A glutamate on a helix stood out at this site, because the starting nanobody met it with both a salt bridge and a hydrogen bond. The target was a DUF2249 domain-containing protein from Betaproteobacteria. All structures and outcomes here were computed from predicted interfaces, not measured.

Target sequence: MTGAGAPGARTWNADDGLHVDVRGLQAPQPLVLILQMVHEVGPHGVLIVHHDRDPLLLYPELVQIGWWAERIPGEPGEVRLRLAAAP

Starting nanobody: QVQLVESGGGLVQAGGTLKLSCAASGSTSSIFEMAWYRQAPGKQRELVASIFSNGKIYYADSVKGRFTISKDNAENTLYLRMNSLKPEDTAVYYCKALSFESGLDYAYWGQGTQVTVSS

Structure prediction before any mutation:
């Protein structure tokens, strides 16, 4: 019905932040979605990214907009990142 | 391979209007985000506005309501219409594009265009 061209990522709120699961998405969709959500969450928000690989090109882009990422524990085969505005 | 060329900068009095253009050439169909950044003397470069290929647009708080980003996809040209300009808007304005080419993400930057707002 609707959803053609949808990003396909699942999001949910939890105590530690807004979560987005980009595993299984084709590049560049993970980078696109993460950057858009960083903009939408705003400077006081926290985004928890569930990725299937280490997204090396994300890190310099976060720096350009005053954010940074920290690797946190995740599931086997998962790269889990906590994103927030840099201090 | 993407090349970006900015134009439309200049000297304008406070309260005035300018429209910046950024012409993109090369592998432009692979671009998924275009943005304007600015850098004032002695300050870090900062995001002004961005537009994604799905049409989502984001503005820095300092320019929201005064600046409008838009893109002409047929001409592959990014615009920034700047109204109610203030002296603190004085900066070199840079166009940036993010693209996905042959399995890799790339960032491209223009050379910049100077905007000077006099009081």
């Amino acid at each position: 019905m609707t959803g053609a061209g949808a990003p396909g990522a699942r999001t949910w709120n939890a105590d530690d932040g807004l979560h987005v699961d980009v595993r299984g998405l084709q590049a560049p969709q993970p980078l696109v979605l993460i950057l858009q959500m960083v903009h939408e969450v705003g400077p006081h928000g926290v985004l928890i990214v569930h990725h299937d690989r280490d997204p090396l090109l994300l890190y310099p882009e976060l720096v350009q907009i005053g954010w940074w990422a920290e690797r946190i524990p995740g599931e086997p085969g998962e790269v889990r990142l906590r994103l927030a505005a840099a201090p | 391979q993407v090349q970006l060329v900015e134009s439309g900068g200049g000297l304008v009095q406070a309260g005035g209007t300018l429209k910046l253009s950024c012409a993109a050439s090369g592998s432009t169909s692979s671009i998924f985000e275009m943005a304007w950044y600015r850098q004032a003397p002695g300050k870090q470069r900062e995001l002004v506005a961005s537009i994604f290929s799905n049409g989502k647009i984001y503005y820095a708080d300092s320019v929201k309501g005064r600046f409008t980003i838009s893109k002409d996809n047929a001409e592959n040209t990014l615009y920034l219409r700047m109204n109610s300009l203030k002296p603190e808007d004085t900066a070199v304005y840079y166009c940036k594009a993010l693209s996905f080419e042959s399995g890799l993400d790339y960032a491209y930057w223009g050379q910049g265009t100077q905007v000077t707002v006099s009081s």

Numbering is sequential along each chain and follows no antibody scheme. The glutamate was target Glu40, which faced the binder's CDR2. CDR1 covered target Pro28, Leu31 and Val32, while CDR3 reached from target Ala27 across to Leu57 and Glu61. Each step made replacements in the parent, meaning the best binder up to that point.

## Step 1: L98N

L98N put a polar amide in place of a CDR3 leucine that rested against target Glu61. Per the model, it probably impaired recognition severely. No reliable binding pose emerged, possibly because the position needed leucine's nonpolar surface.

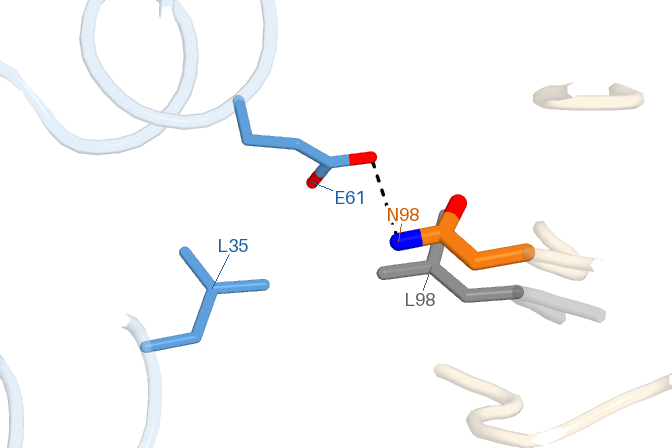
L98N is shown with the old side chain in gray, the new one in orange, and target Leu35 and Glu61 in blue. These views use one predicted model apiece and draw its polar contacts as dashes; only those that persist from model to model count as bonds in the text.

## Step 2: F32M and D105R

F32M replaced the CDR1 ring covering target Pro28, Leu31 and Val32, while D105R reversed a CDR3 charge beside target Leu31 and Leu57. The thing to know is that the pair greatly weakened the predicted interaction. The binder's placement became uncertain, and either the lost ring or the long cation could have been responsible.

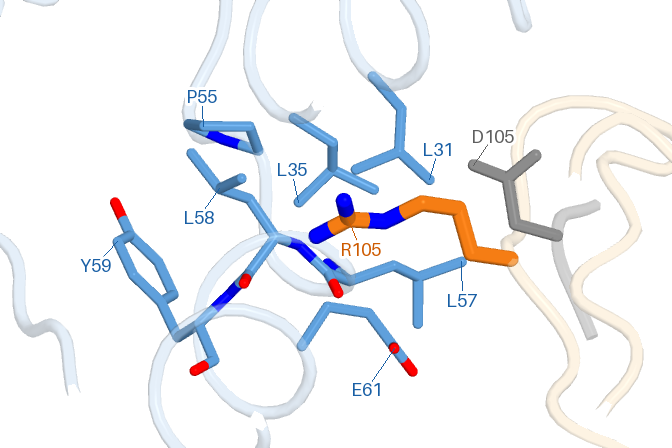
D105R is overlaid on the parent's pose, near target Leu31, Leu57 and Glu61.

## Step 3: Y58A

Binder Tyr58, in CDR2, lay against target Gln36, His39 and Glu40 and hydrogen-bonded to that glutamate. Y58A cut it back to a methyl group. The modeling suggested much looser binding than the parent's and gave no dependable pose. Alanine presumably could replace neither the ring's broad surface nor its hydroxyl.

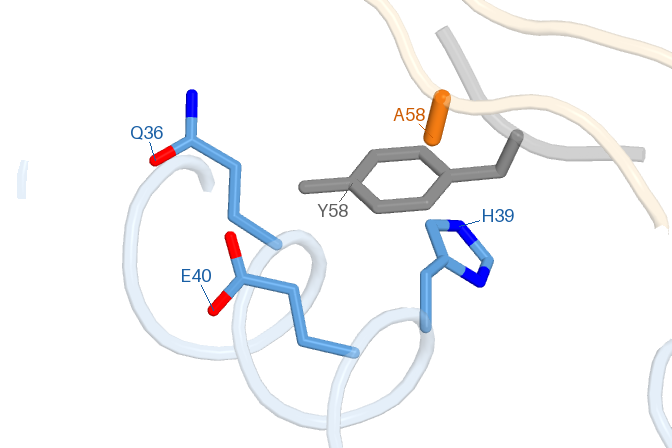
Y58A is shown with target Gln36, His39 and Glu40.

## Step 4: E33Q and F52W

E33Q neutralized a CDR1 glutamate that grazed target Leu35 and His39. F52W enlarged the CDR2 ring seated on target Val32, Leu35, Gln36 and His39. Scored against the parent, the variant's predicted binding was far worse. It could not be placed reliably. The indole may have crowded the helix, though neither replacement was tested alone.

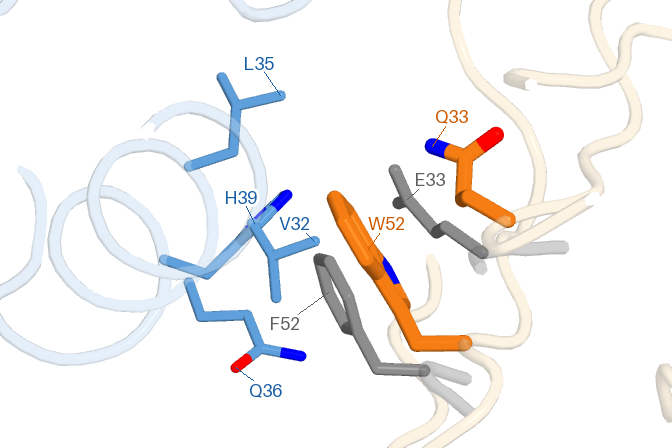
F52W and E33Q appear beside target Val32, Leu35, Gln36 and His39.

## Step 5: K56Q

K56Q swapped the CDR2 lysine that formed the salt bridge with target Glu40 for a neutral amide. Per the model, recognition probably suffered badly. The pose was too uncertain to read contacts from, but losing the charge pair was a plausible cause.

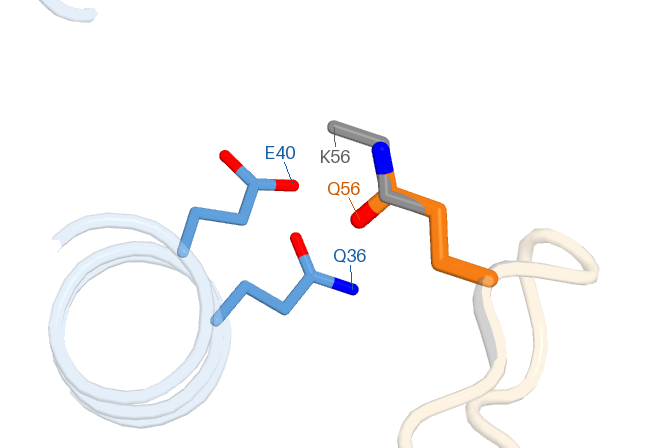
K56Q is overlaid on the parent's pose, with target Gln36 and Glu40.

## Step 6: Y58L and D105R

Y58L put leucine where the binder's tyrosine met target Gln36, His39 and Glu40, and D105R replaced the aspartate beside target Leu31 and Leu57. The main point is that the computed interaction weakened sharply. No convincing complex formed. Leucine lacked the flat ring and hydroxyl, but its effect could not be separated from the arginine's.

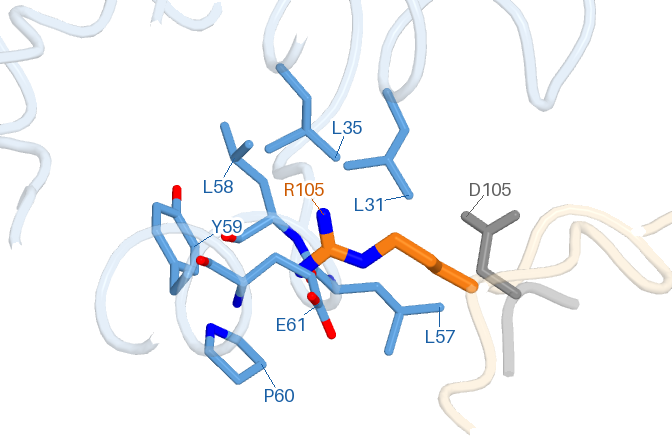
D105R is superimposed on the parent's pose, near target Leu31, Leu57, Pro60 and Glu61.

## Step 7: F100I and A107T

In CDR3, F100I exchanged the ring on target Ala27 and Pro28 for a branched chain, and A107T enlarged an alanine that brushed target Glu61. The modeling pointed to far looser binding than the parent's, with no settled pose. Both new residues branch close to the backbone, so either might have disturbed the loop.

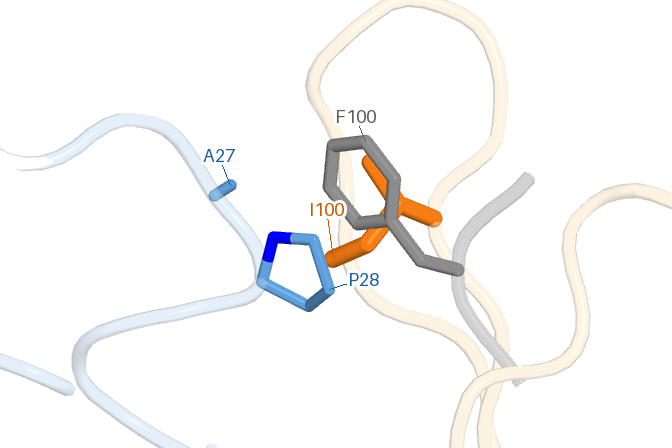
F100I is shown with target Ala27 and Pro28.

## Step 8: L98F

L98F kept the binder position against target Glu61 hydrophobic but made it larger and aromatic. Compared with the parent, its predicted binding was judged far worse. The model found no trustworthy arrangement. Taken with L98N, this suggested that size and shape mattered as well as hydrophobicity.

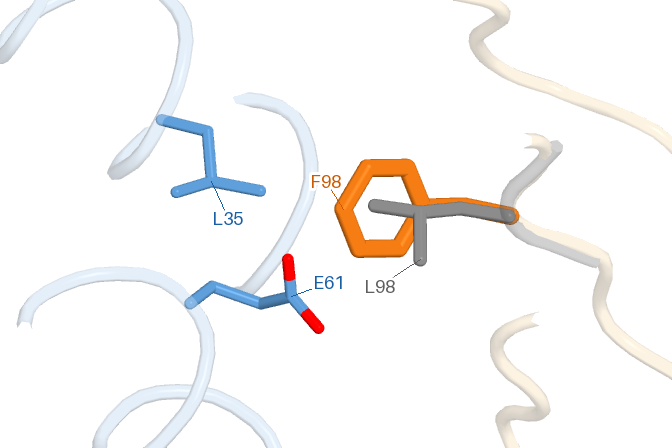
L98F appears with target Leu35 and Glu61.

## Step 9: F100H

F100H replaced the CDR3 phenyl ring on target Ala27 and Pro28 with a smaller, more polar imidazole. Per the model, it probably enhanced recognition, and the variant became the parent. Binder His100 kept the same partners, while binder Phe52 lost its contact with target His39. Histidine may have preserved a flat face against the proline while tolerating solvent better, but the contacts alone did not explain the gain.

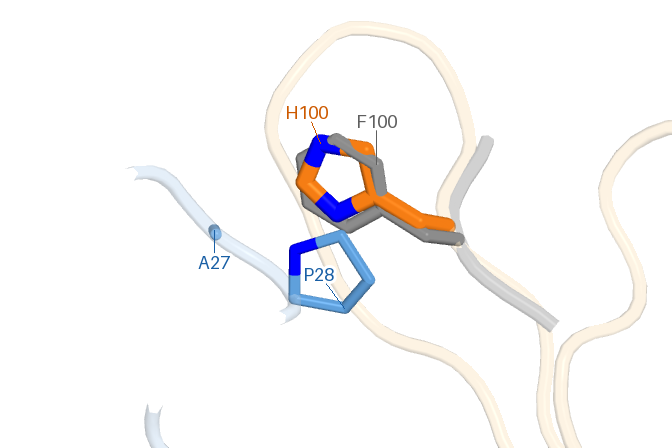
F100H is shown beside target Ala27 and Pro28.

## Step 10: E33F and F52Y

E33F put a bulky ring where the binder's glutamate skimmed target Leu35, and F52Y added a hydroxyl to the ring on target Val32, Leu35 and Gln36. The upshot was a much weaker predicted interaction. The binding geometry was unresolved. Crowding by either residue, or burial of the hydroxyl, could have been the cause.

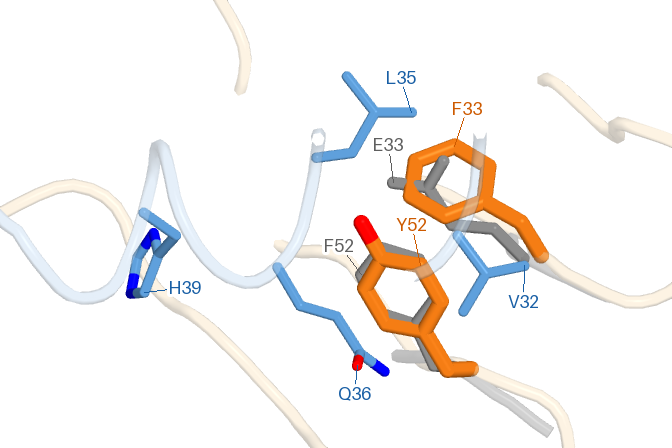
F52Y and E33F appear with target Val32, Leu35, Gln36 and His39.

## Step 11: L98T

L98T placed a short, hydroxyl-bearing side chain where the binder's leucine met target Glu61. The modeling suggested that binding loosened greatly versus the parent, and no pose was reliable. With asparagine, phenylalanine and threonine all disfavored, the position seemed to need leucine's particular fit.

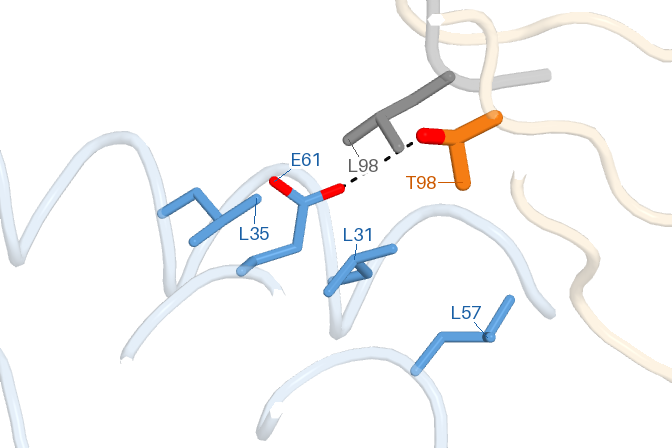
L98T is shown among target Leu31, Leu35, Leu57 and Glu61.

## Step 12: D105V

D105V turned the CDR3 aspartate against target Leu31 and Leu57 into a small hydrophobic residue. Scored against the parent, its predicted binding was far worse. The binder no longer docked convincingly, despite the apparent chemical match with the leucines. Perhaps aspartate supported a loop shape that valine's branching disfavored.

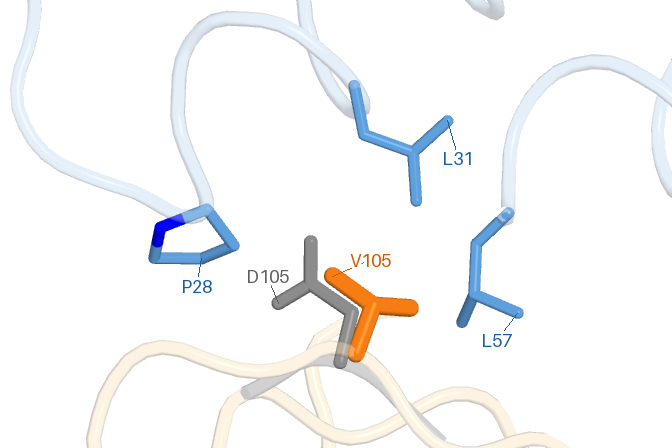
D105V is overlaid on the parent's pose, with target Pro28, Leu31 and Leu57.

## Step 13: K56F and D105F

K56F replaced the lysine paired with target Glu40, and D105F replaced the aspartate on target Leu31 and Leu57. Per the model, the pair probably left recognition about the same, so the parent was kept.

Binder Phe56 lay against target Gln36, His39 and Glu40, while binder Phe105 kept the leucines and added target Ala27 and Pro28. Binder Phe52 regained target His39, but it and binder Tyr58 lost their packing against target Gln36, and binder Tyr37 lost target Gln64. The new packing may have offset those losses and the missing salt bridge.

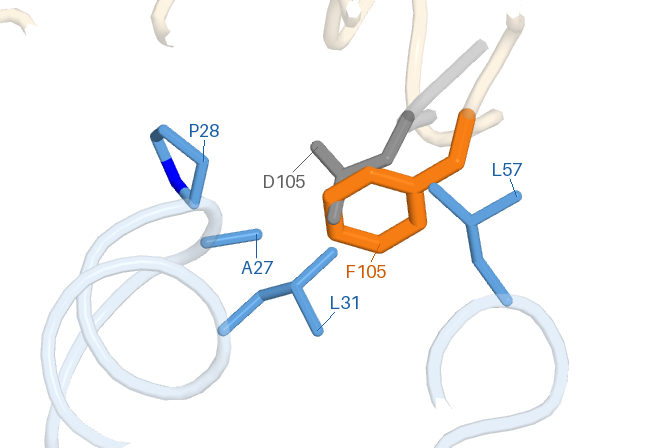
D105F is shown with target Ala27, Pro28, Leu31 and Leu57.

## Step 14: N54D and L104R

N54D gave a negative charge to the CDR2 position hydrogen-bonded to target Gln36. L104R changed a CDR3 leucine that had no consistent contact with the target. The thing to know is that the pair strengthened the predicted interaction, and both joined F100H in the new parent.

Binder Asp54 kept the hydrogen bond, and binder Arg104 made no lasting target contact, so the contacts offered no clear explanation. A carboxylate may have accepted the bond more strongly, or arginine may have suited an exposed loop position. Neither could be credited alone.

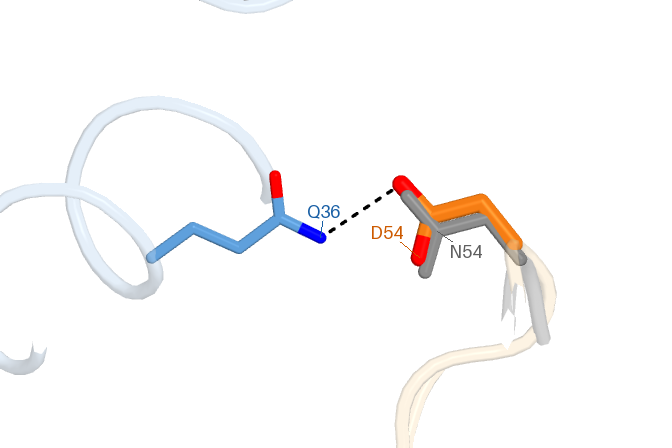
N54D is shown with target Gln36.

## Step 15: L98R and H100D

L98R introduced a positive charge where leucine touched target Glu61, and H100D put a negative one where histidine touched target Ala27 and Pro28. The modeling indicated far looser binding than the parent's. There was no credible pose to support a new salt bridge. Earlier steps cast suspicion on losing the leucine, though removing the ring may also have hurt.

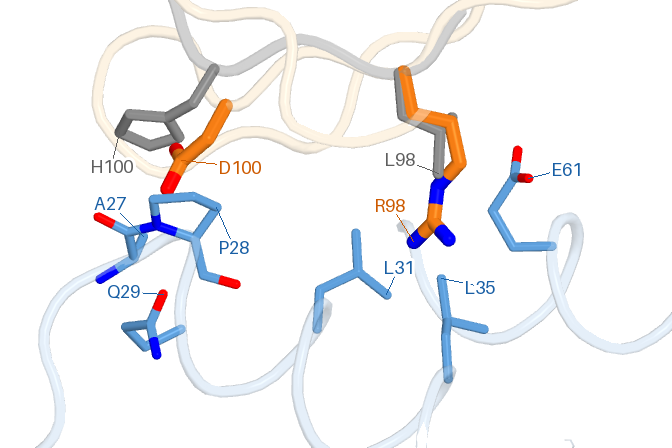
L98R and H100D are overlaid on the parent's pose, near target Ala27, Pro28, Leu35 and Glu61.

## Step 16: F32L

F32L substituted leucine for the CDR1 ring spanning target Pro28, Leu31 and Val32. Against the parent, its predicted binding was judged worse. Binder Leu32 still reached target Pro28 and Val32 but lost Leu31, so the smaller side chain probably covered too little of this hydrophobic patch.

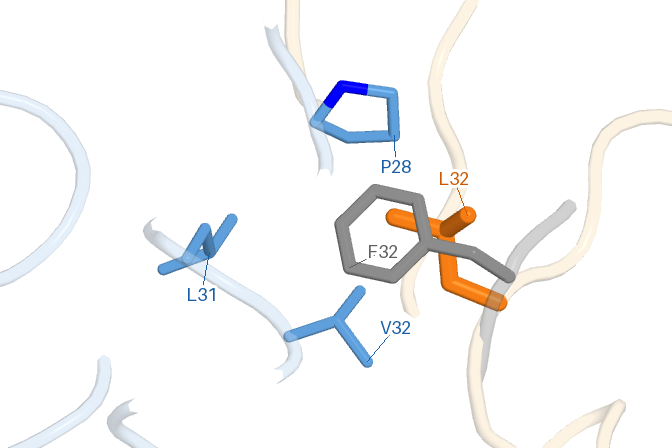
F32L appears with target Pro28, Leu31 and Val32.

## Step 17: Y58S

Y58S kept a hydroxyl but removed the ring that lay along target Gln36, His39 and Glu40. Per the model, it probably impaired recognition severely. Binder Ser58 touched only target His39, and the hydrogen bond to target Glu40 was gone. Binder Lys56 picked up packing against target Gln36 and Glu40, apparently too little to make up for serine's short reach.

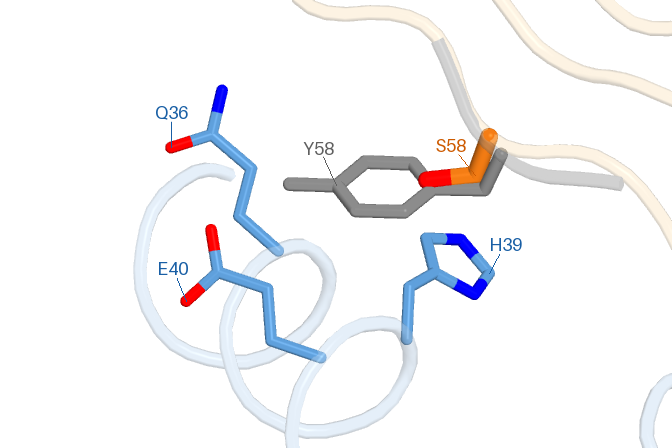
Y58S is shown beside target Gln36, His39 and Glu40.

## Step 18: F52M and Y58T

F52M removed the CDR2 ring on target Val32, Leu35 and Gln36, and Y58T removed the one on target Gln36, His39 and Glu40. The takeaway was a greatly weakened predicted interaction, with no well-defined pose. Judging from Y58A and Y58S, losing the tyrosine might have been enough, which left methionine's effect unknown.

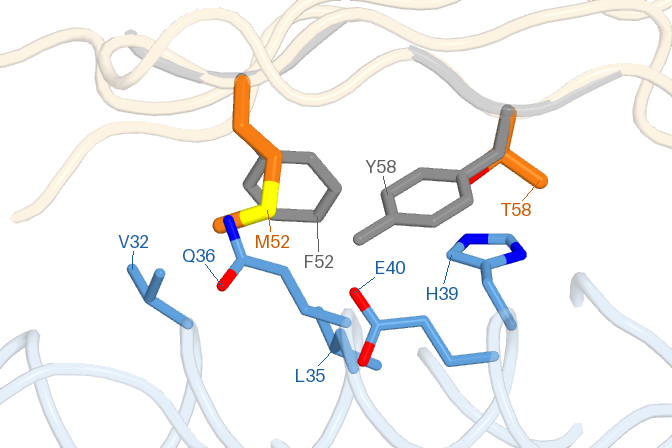
F52M and Y58T are overlaid on the parent's pose, with target Val32, Leu35, Gln36, His39 and Glu40.

## Step 19: K56N

K56N put a short neutral amide in place of the lysine salt-bridged to target Glu40. The modeled complex suggested looser binding than the parent's. Binder Asn56 only grazed target Gln36, while binder Asp105 gained contact with target Pro28. As with glutamine, the likely problem was giving up the charge pair with little in return.

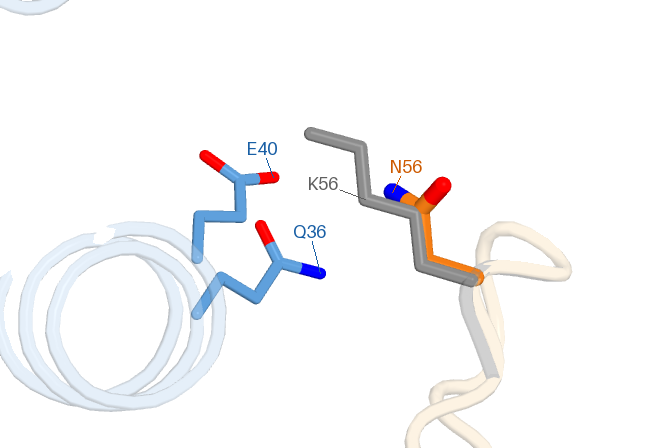
K56N is shown with target Gln36 and Glu40.

## The best design and what the predictions favored

The best design came from step 14 and carried N54D, H100 from the F100H replacement, and L104R. Its predicted binding was far better than the starting nanobody's, and its interface was modeled with confidence.

Final sequence: QVQLVESGGGLVQAGGTLKLSCAASGSTSSIFEMAWYRQAPGKQRELVASIFSDGKIYYADSVKGRFTISKDNAENTLYLRMNSLKPEDTAVYYCKALSHESGRDYAYWGQGTQVTVSS

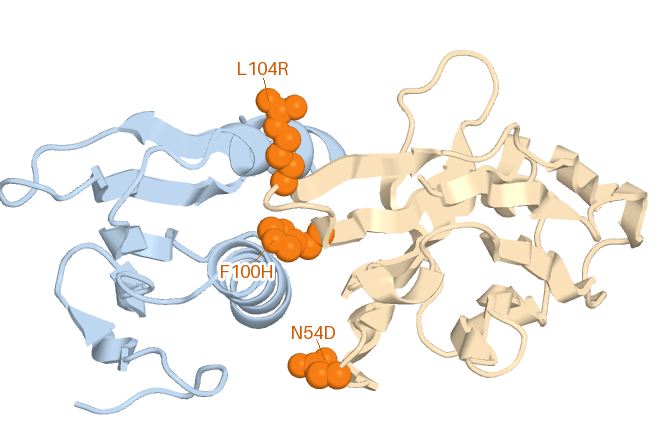
The whole final complex is shown with the target in pale blue, the binder in pale orange, and side chains that differ from the start as orange spheres.

Along the target surface from Pro28 to Glu40, the predictions favored aromatic binder residues backed by polar partners. Binder Phe32 covered the hydrophobic patch, Tyr58 supplied a ring and a hydrogen bond to target Glu40, and binder Lys56 paired with the same glutamate. Binder Phe52 also looked worth keeping, although it was never changed alone. Binder Asp54, bonded to target Gln36, was favored together with binder Arg104.

In CDR3, the predictions favored Leu98 against target Glu61, histidine over phenylalanine at binder position 100, and binder Asp105 beside the target's leucines. The salt bridge from binder Lys96 to target Glu61 went untested, as did the framework contacts of Tyr37 and Trp109 with target Gln64 and of binder Leu47 with target Ile65.

The predictions argued against shrinking binder Phe32 or Tyr58, replacing Leu98, turning Lys56 into a neutral amide, or putting valine at position 105. Losing the salt bridge to target Glu40 was tolerated only when phenylalanines at binder positions 56 and 105 came in together, and even that brought no predicted gain.